Biochemist: The target is a helix-turn-helix domain-containing protein from Pasteurellaceae: MTTQSETIQTIEQAQSVQPYQKKLINIEEVKAITGFSTTTIYKLMNKGEFPKAKKCGRSTRWRLADIESYIAS

The starting binder is a nanobody, numbered sequentially along its chain: EVQLVESGGGLVQPGGSLRLSCAASGFDFYIYFMSWVRQAPGKGLEWVSYISGYLGTTNYADSVKGRFTISRDNSKNTLYLQMNSLRAEDTASYYCARLIPARREFSVWGQGTLVTVSS

In silico complex, binder last:
């Protein structure tokens, strides 16, 4: 039995920061995690005070990492 | 159904350690900030810590900094609180909660798990 490999993997799993990956979320998800209204989000975007959205065809999406960084700032 | 269920509470001596778990279900756990909040007997609610969903950014109340570590495993939909160097004043019911950071509001609460620190 090897405990070092299991321990390292468990520690890494419990303490790891998720690898950066593109995770795009929609307006309803942005509203849910920020608590902002749609009107507030677009008002802040128009002022340049909110993360820029990405157009995916007719859909508007935001990078989750950008929203989290905005909230933490 | 949106649900948070805490576990891991119990009786522990001063200086001891406990690890709390919170199992989440019924929502996309990985996008939400999560928090621990505690309530000492006869007292109000005290915020303990939060962690962001994706980046894992953490923050702690001054009363627990250096002793408590919040973490999450998004693959298991589980939130954790590692509590070390426990003191009598850490005695409380500990609640897992879904946090809306900008509003400082908790949108979903667990039922709580009791931690008693006593000799």

Where do they meet?

Structural biologist: Mainly on two helical stretches of the target, Glu29 to Thr34 and Leu64 to Ile71, and on loops around Lys23 and Phe36. The binder's CDR1 lies against Ile33, CDR2 against Ala65 and Glu68, and CDR3 against Phe36 and Ile71. Every structure and binding change here is computed, not measured.

Biochemist: The starting design is our first template, the design to beat. What happens to binding with I31V+Y54L?

Structural biologist: Predicted binding decreases. The binder's Ile31, in CDR1, touches target Glu29, Ile33 and Leu64. Its Tyr54, in CDR2, rests against target Tyr20, Gln21, Leu64 and Ala65 and hydrogen-bonds to Gln21's backbone. Both replacements are smaller and may leave gaps, but the variant has no reliable pose to inspect.

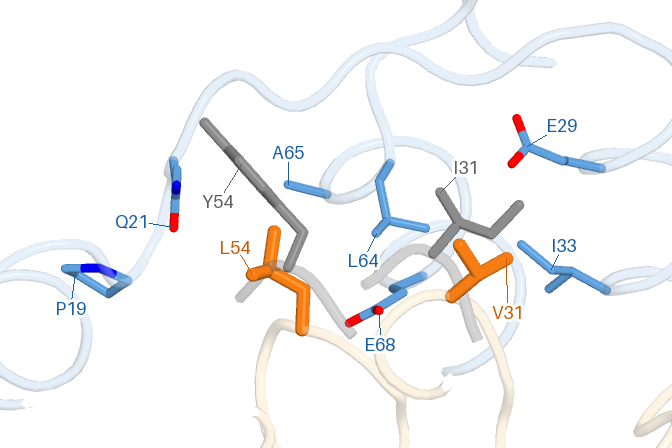
I31V+Y54L near target Glu29, Ile33 and Leu64, with old side chains gray, new ones orange and target residues blue. Only one of the repeated predictions is pictured each time, with dashes for its possible hydrogen bonds; the text follows the consensus of the predictions, so the two can differ.

Biochemist: Is Y54M+I100M a poorer binder than the template?

Structural biologist: Yes, a poorer one in the prediction, with an uncertain pose. Methionine trades Tyr54's flat ring for a flexible chain, while Ile100 in CDR3 only grazes target Ala32 to Gly35. I suspect the lost ring, but cannot separate the mutations.

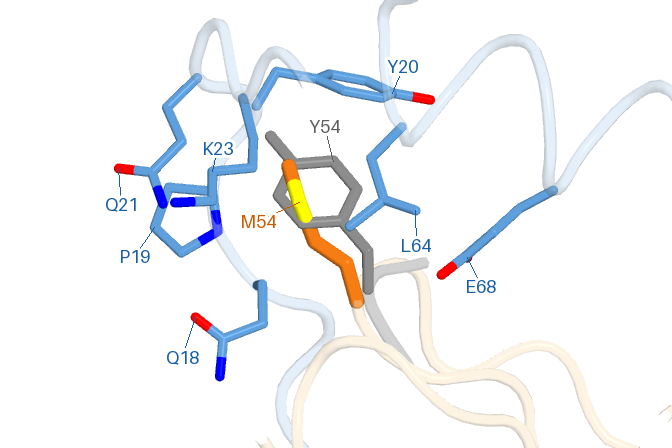
Y54M overlaid on the template's pose, near target Tyr20, Gln21 and Leu64.

Biochemist: Does Y54E+L55P strengthen or weaken binding?

Structural biologist: It is predicted to weaken it, and no convincing complex emerges. The binder's Leu55 lies against target Ala65 and hydrogen-bonds to Glu68 through its backbone. Proline has no amide hydrogen to donate, and glutamate brings negative charge near Glu68, so either could hurt.

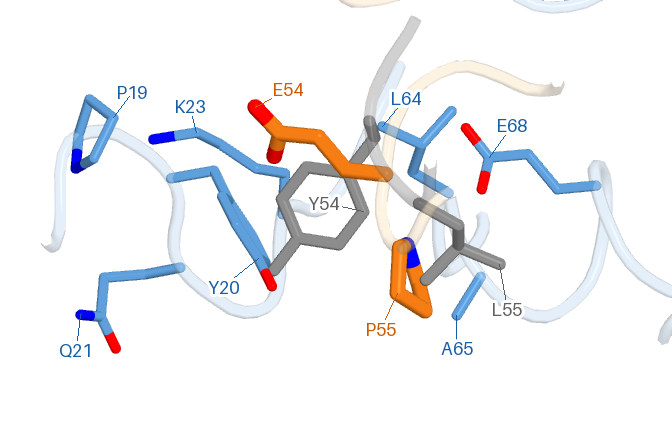
Y54E+L55P near target Gln21, Ala65 and Glu68.

Biochemist: What follows from S52N+Y54L?

Structural biologist: Computed binding drops, and the placement is unreliable. The binder's Ser52 hydrogen-bonds to target Glu68. Asparagine is longer and may not fit that geometry, though Tyr54's ring is lost too.

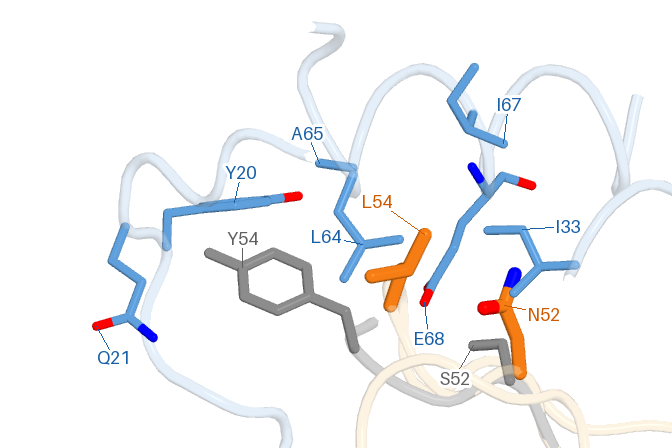
S52N+Y54L overlaid on the template's pose, near target Leu64 and Glu68.

Biochemist: Is Y54N+I100M a weaker binder?

Structural biologist: Yes, it is expected to be weaker, again without a trustworthy pose. Small, polar asparagine probably cannot cover target Leu64 and Ala65 as tyrosine does. Met100's contribution remains unknown.

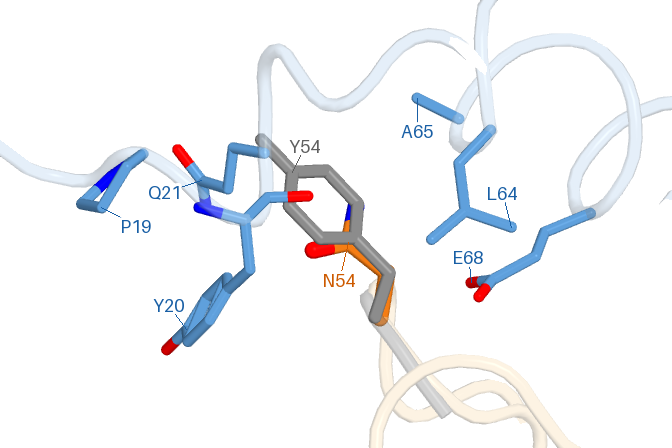
Y54N near target Tyr20, Leu64 and Ala65.

Biochemist: Which way does S52Q+Y54F move binding?

Structural biologist: Toward weaker predicted binding. Phenylalanine keeps the ring but lacks the hydroxyl for bonding to target Gln21, and glutamine may overshoot Glu68. With two mutations and no settled pose, we cannot tell whether the ring alone would suffice.

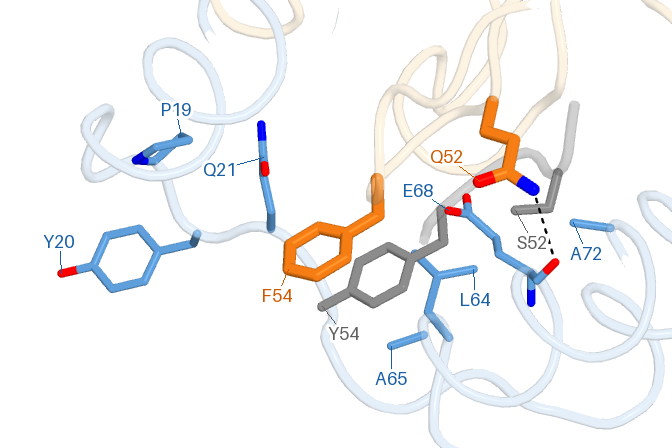
S52Q+Y54F near target Gln21, Leu64 and Glu68.

Biochemist: What does L55D do on its own?

Structural biologist: Modelled binding decreases, and the pose is doubtful. Leucine lies along target Ala65 and Glu68. Aspartate presumably gives up that nonpolar contact and repels the glutamate that anchors CDR2.

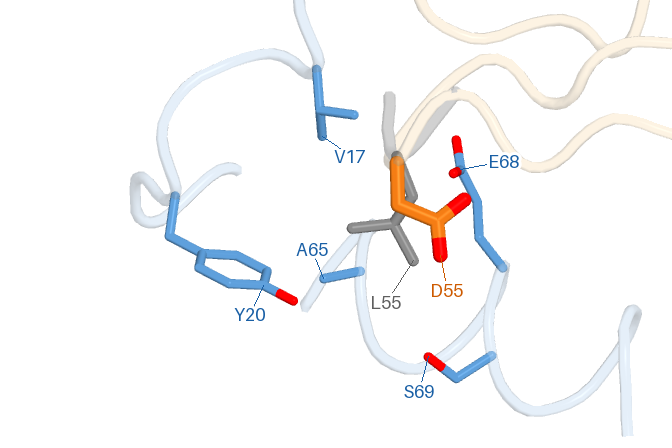
L55D overlaid on the template's pose, near target Ala65 and Glu68.

Biochemist: Is Y30F+A102L a poorer binder?

Structural biologist: No, it is predicted to be far better, and becomes the template. In CDR1, Phe30 gives up tyrosine's hydrogen bond to target Lys23 and settles against Gln21, Lys22 and Leu64. In CDR3, Ala102 touches only target Phe36, whereas leucine also reaches Thr34 and Ile71. Filling that largely hydrophobic patch is a plausible gain, though neither mutation is isolated.

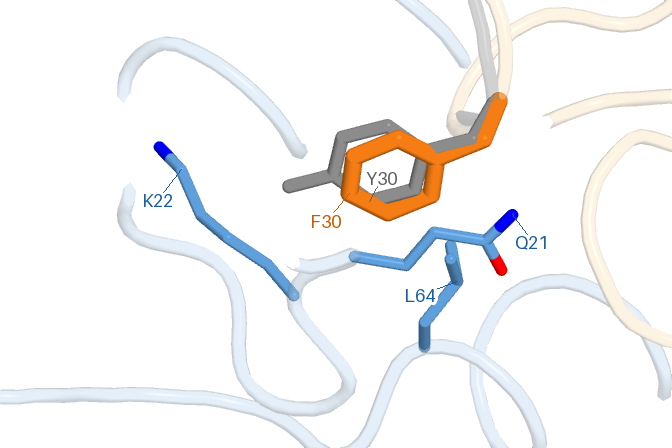
Y30F near target Gln21, Lys22 and Leu64, with the old binder overlaid on the new pose.

Biochemist: On this template, does Y54E strengthen or weaken binding?

Structural biologist: It is predicted to weaken it greatly, leaving no dependable pose. Tyr54 now lies against target Lys23, Leu64 and Ala65. Glutamate might pair with the lysine, but apparently that cannot make up for losing the ring and bringing an acid near Glu68.

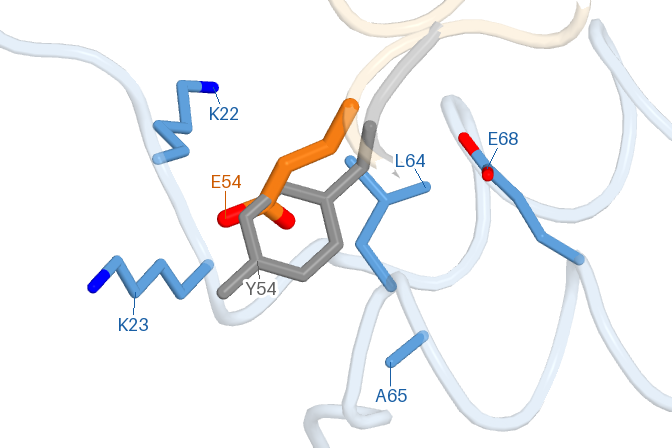
Y54E overlaid on the template's pose, near target Lys23, Leu64 and Glu68.

Biochemist: What happens with Y54R+P101R?

Structural biologist: Predicted binding falls sharply, with no clear pose. Both Tyr54's ring and the contact of CDR3's Pro101 with target Ile71 are replaced by long, charged chains. These probably suit the nonpolar surfaces poorly, and Arg54 could repel target Lys23.

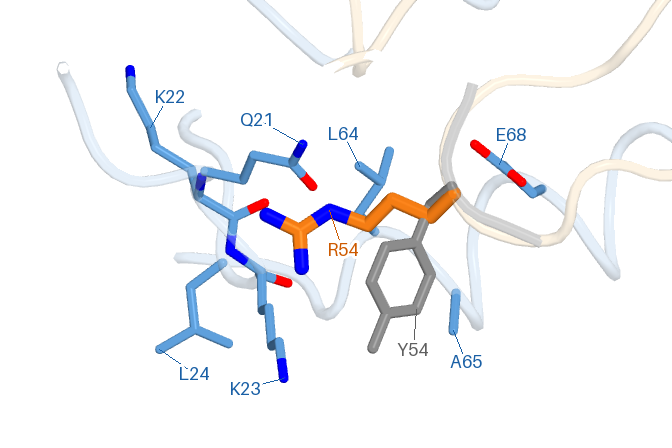
Y54R overlaid on the template's pose, near target Lys23, Leu64 and Glu68.

Biochemist: Is G53H+L102Y a worse binder?

Structural biologist: Yes, far worse by prediction, and it docks differently. Gly53's backbone hydrogen bond to target Glu68 disappears, with histidine touching Ile33 and Leu64 instead. Tyr102 keeps leucine's partners and adds target Tyr70 and a backbone hydrogen bond with Ile33. The extra bulk may displace CDR2, but either mutation could be responsible.

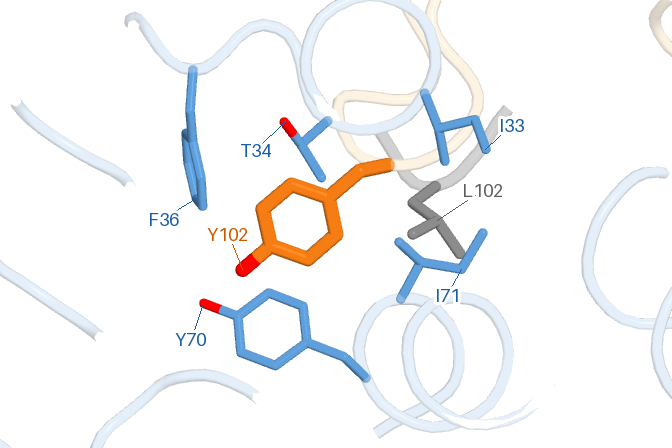
L102Y near target Ile33, Phe36 and Tyr70, with the old binder overlaid on the new pose.

Biochemist: Does L102F alone help or hinder?

Structural biologist: It is predicted to weaken binding. Phenylalanine still touches target Thr34, Phe36 and Ile71, and adds Tyr70, so the contacts don't explain the loss. Perhaps branched leucine fits better than a rigid ring.

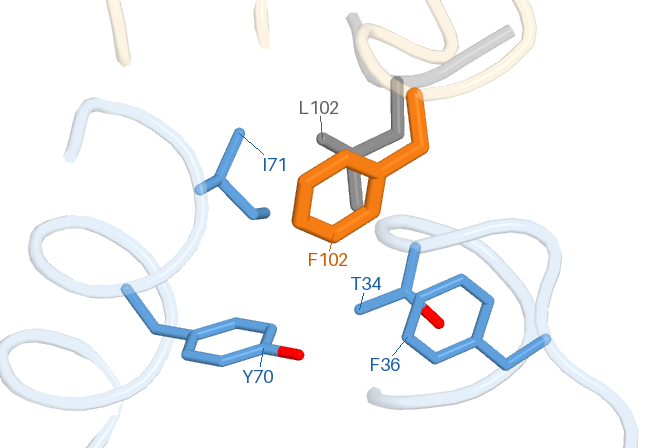
L102F among target Thr34, Phe36, Tyr70 and Ile71.

Biochemist: What does Y54G do to binding?

Structural biologist: Computed binding decreases steeply, and the pose is unresolved. Glycine removes the side chain covering target Lys23, Leu64 and Ala65 and loosens the loop. Since it adds no charge, this suggests that the tyrosine itself matters.

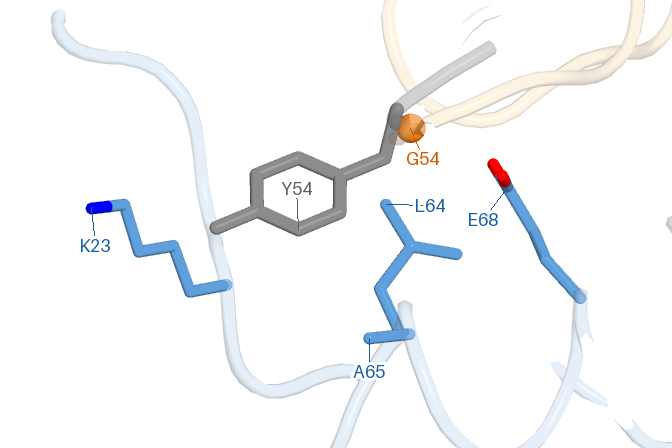
Y54G overlaid on the template's pose, near target Lys23, Leu64 and Ala65.

Biochemist: Is I31L+P101S a poorer binder?

Structural biologist: Yes, much poorer in the model. Leu31 keeps target Glu29 and Leu64 but loses Ile33. Ser101 still touches target Ile71, though without proline's rigidity. The binder's Phe33 gains contacts with target Glu68 and Ala72, which apparently cannot offset the altered branching, the looser loop, or both.

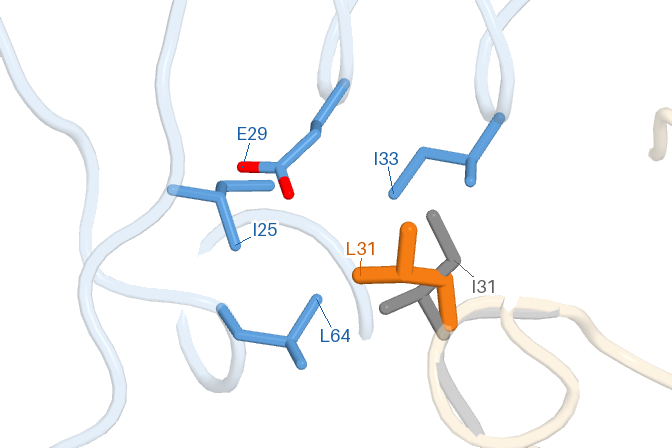
I31L near target Glu29, Ile33 and Leu64, with the old binder overlaid on the new pose.

Biochemist: Does D28T strengthen or weaken binding?

Structural biologist: It is predicted to strengthen it, so this becomes the template. Asp28 in CDR1 sits close to target Glu29, acid beside acid. Threonine makes no lasting contact, and the binder's Ile31 even loses target Leu64, so the gain probably comes from relieving repulsion.

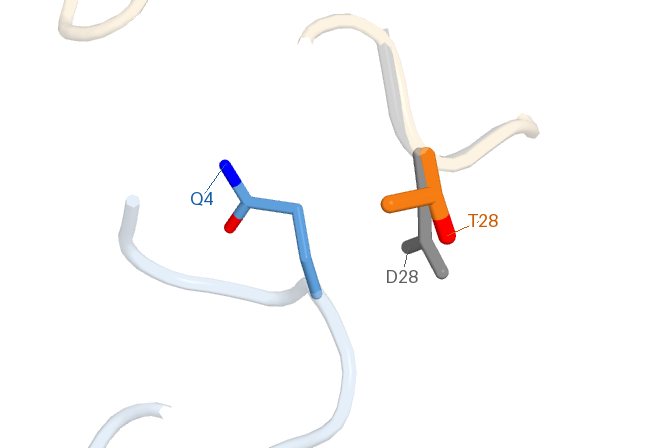
D28T with target Gln4, the old binder overlaid on the new pose.

Biochemist: What happens with I31K+I100V?

Structural biologist: Predicted binding drops heavily, with no credible pose. Lysine might seem a partner for target Glu29, but Ile31 also covers Ile33, where charge is likely unwelcome. Valine shortens the peripheral Ile100 and may share the blame.

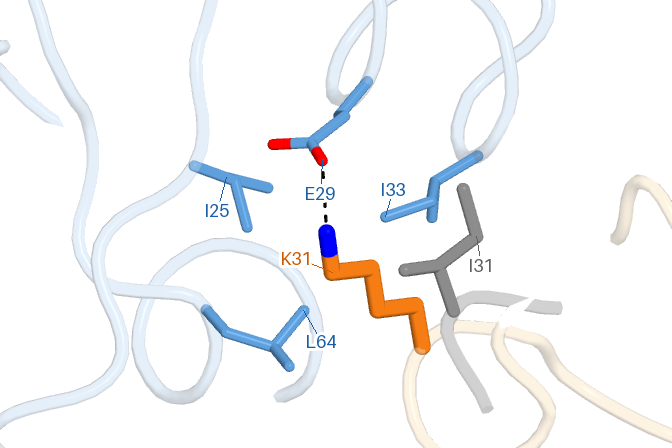
I31K near target Ile25, Glu29 and Ile33.

Biochemist: Is F30Y+G56Y a weaker binder?

Structural biologist: No, it is predicted to be better, and is the new template. Phe30 touches target Lys23 and Leu64, while the restored tyrosine touches Lys22 and Leu64. Position 56 in CDR2 only brushes target Glu68, before and after. The contacts offer little explanation, but Phe30 looks dispensable, hinting that Leu102 drives the earlier gain.

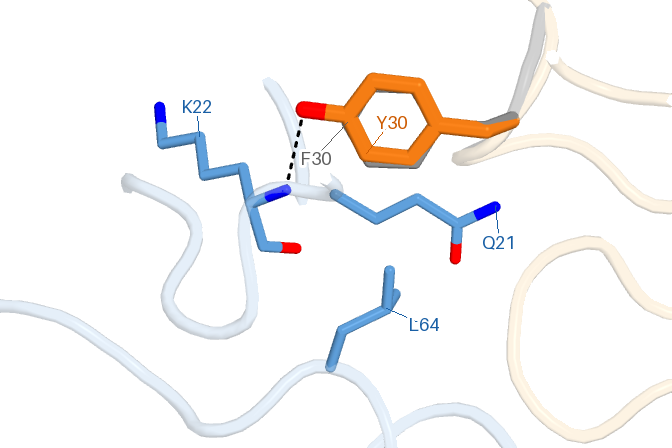
F30Y near target Gln21, Lys22 and Leu64, with the old binder overlaid on the new pose.

Biochemist: Which way does Y32Q+R103Q take binding?

Structural biologist: It is expected to weaken it. The binder's Tyr32 covers target Ala32 and Ile33, which glutamine scarcely reaches. In CDR3, Gln103 hydrogen-bonds to the backbone of target Thr34, where arginine uses Gly35. The binder's Tyr30 also loses target Leu64. Reduced nonpolar contact may be the cost, though the two mutations are entangled.

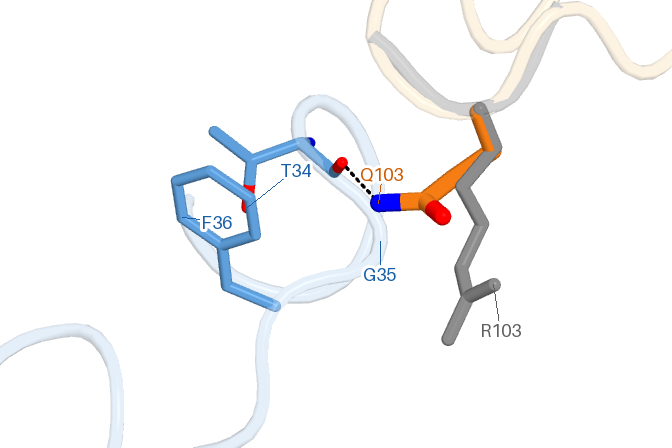
R103Q near target Thr34, Gly35 and Phe36.

Biochemist: What does I31V do by itself?

Structural biologist: Modelled binding decreases. One methyl group shorter, valine keeps target Glu29 but misses Ile33, and the binder's Leu102 loses the contact it has by now with target Tyr70. Isoleucine's reach to Ile33 seems to matter, as Leu31 misses it too.

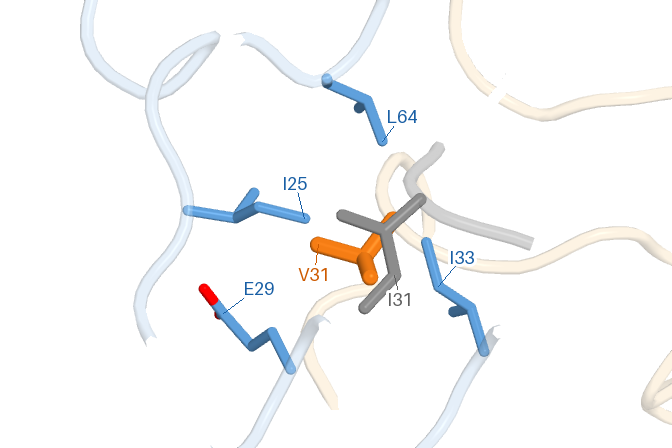
I31V near target Ile25, Glu29 and Ile33.

Biochemist: Which design is best overall?

Structural biologist: The one carrying D28T+G56Y+A102L, with position 30 back at tyrosine. It has a confidently modelled interface and is predicted to bind far better than the start.

Its sequence is: EVQLVESGGGLVQPGGSLRLSCAASGFTFYIYFMSWVRQAPGKGLEWVSYISGYLYTTNYADSVKGRFTISRDNSKNTLYLQMNSLRAEDTASYYCARLIPLRREFSVWGQGTLVTVSS

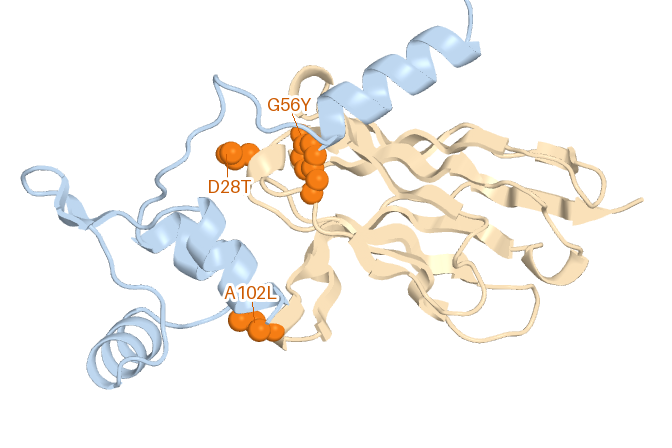
The whole final complex, with the target pale blue, the binder pale orange and side chains that differ from the start as orange spheres.

Biochemist: So what does this target want from a binder?

Structural biologist: The predictions favor well-fitted nonpolar contacts around a hydrogen-bonded target Glu68. In CDR2, that means Tyr54 over target Lys23, Leu64 and Ala65, with Ser52, Gly53 and Leu55 holding Glu68. In CDR1, they favor a neutral residue at 28, an aromatic at 30, and Ile31 and Tyr32 against target Ile33. In CDR3, they favor Leu102 against target Thr34, Phe36, Tyr70 and Ile71, flanked by Pro101 and Arg103. The evidence for 30, 32, 52, 53, 101 and 103 comes only from paired mutations.

They disfavor acids near target Glu29 or Glu68, replacing Tyr54, shortening Ile31, and aromatic rings at 102, even when those rings touch more of the target.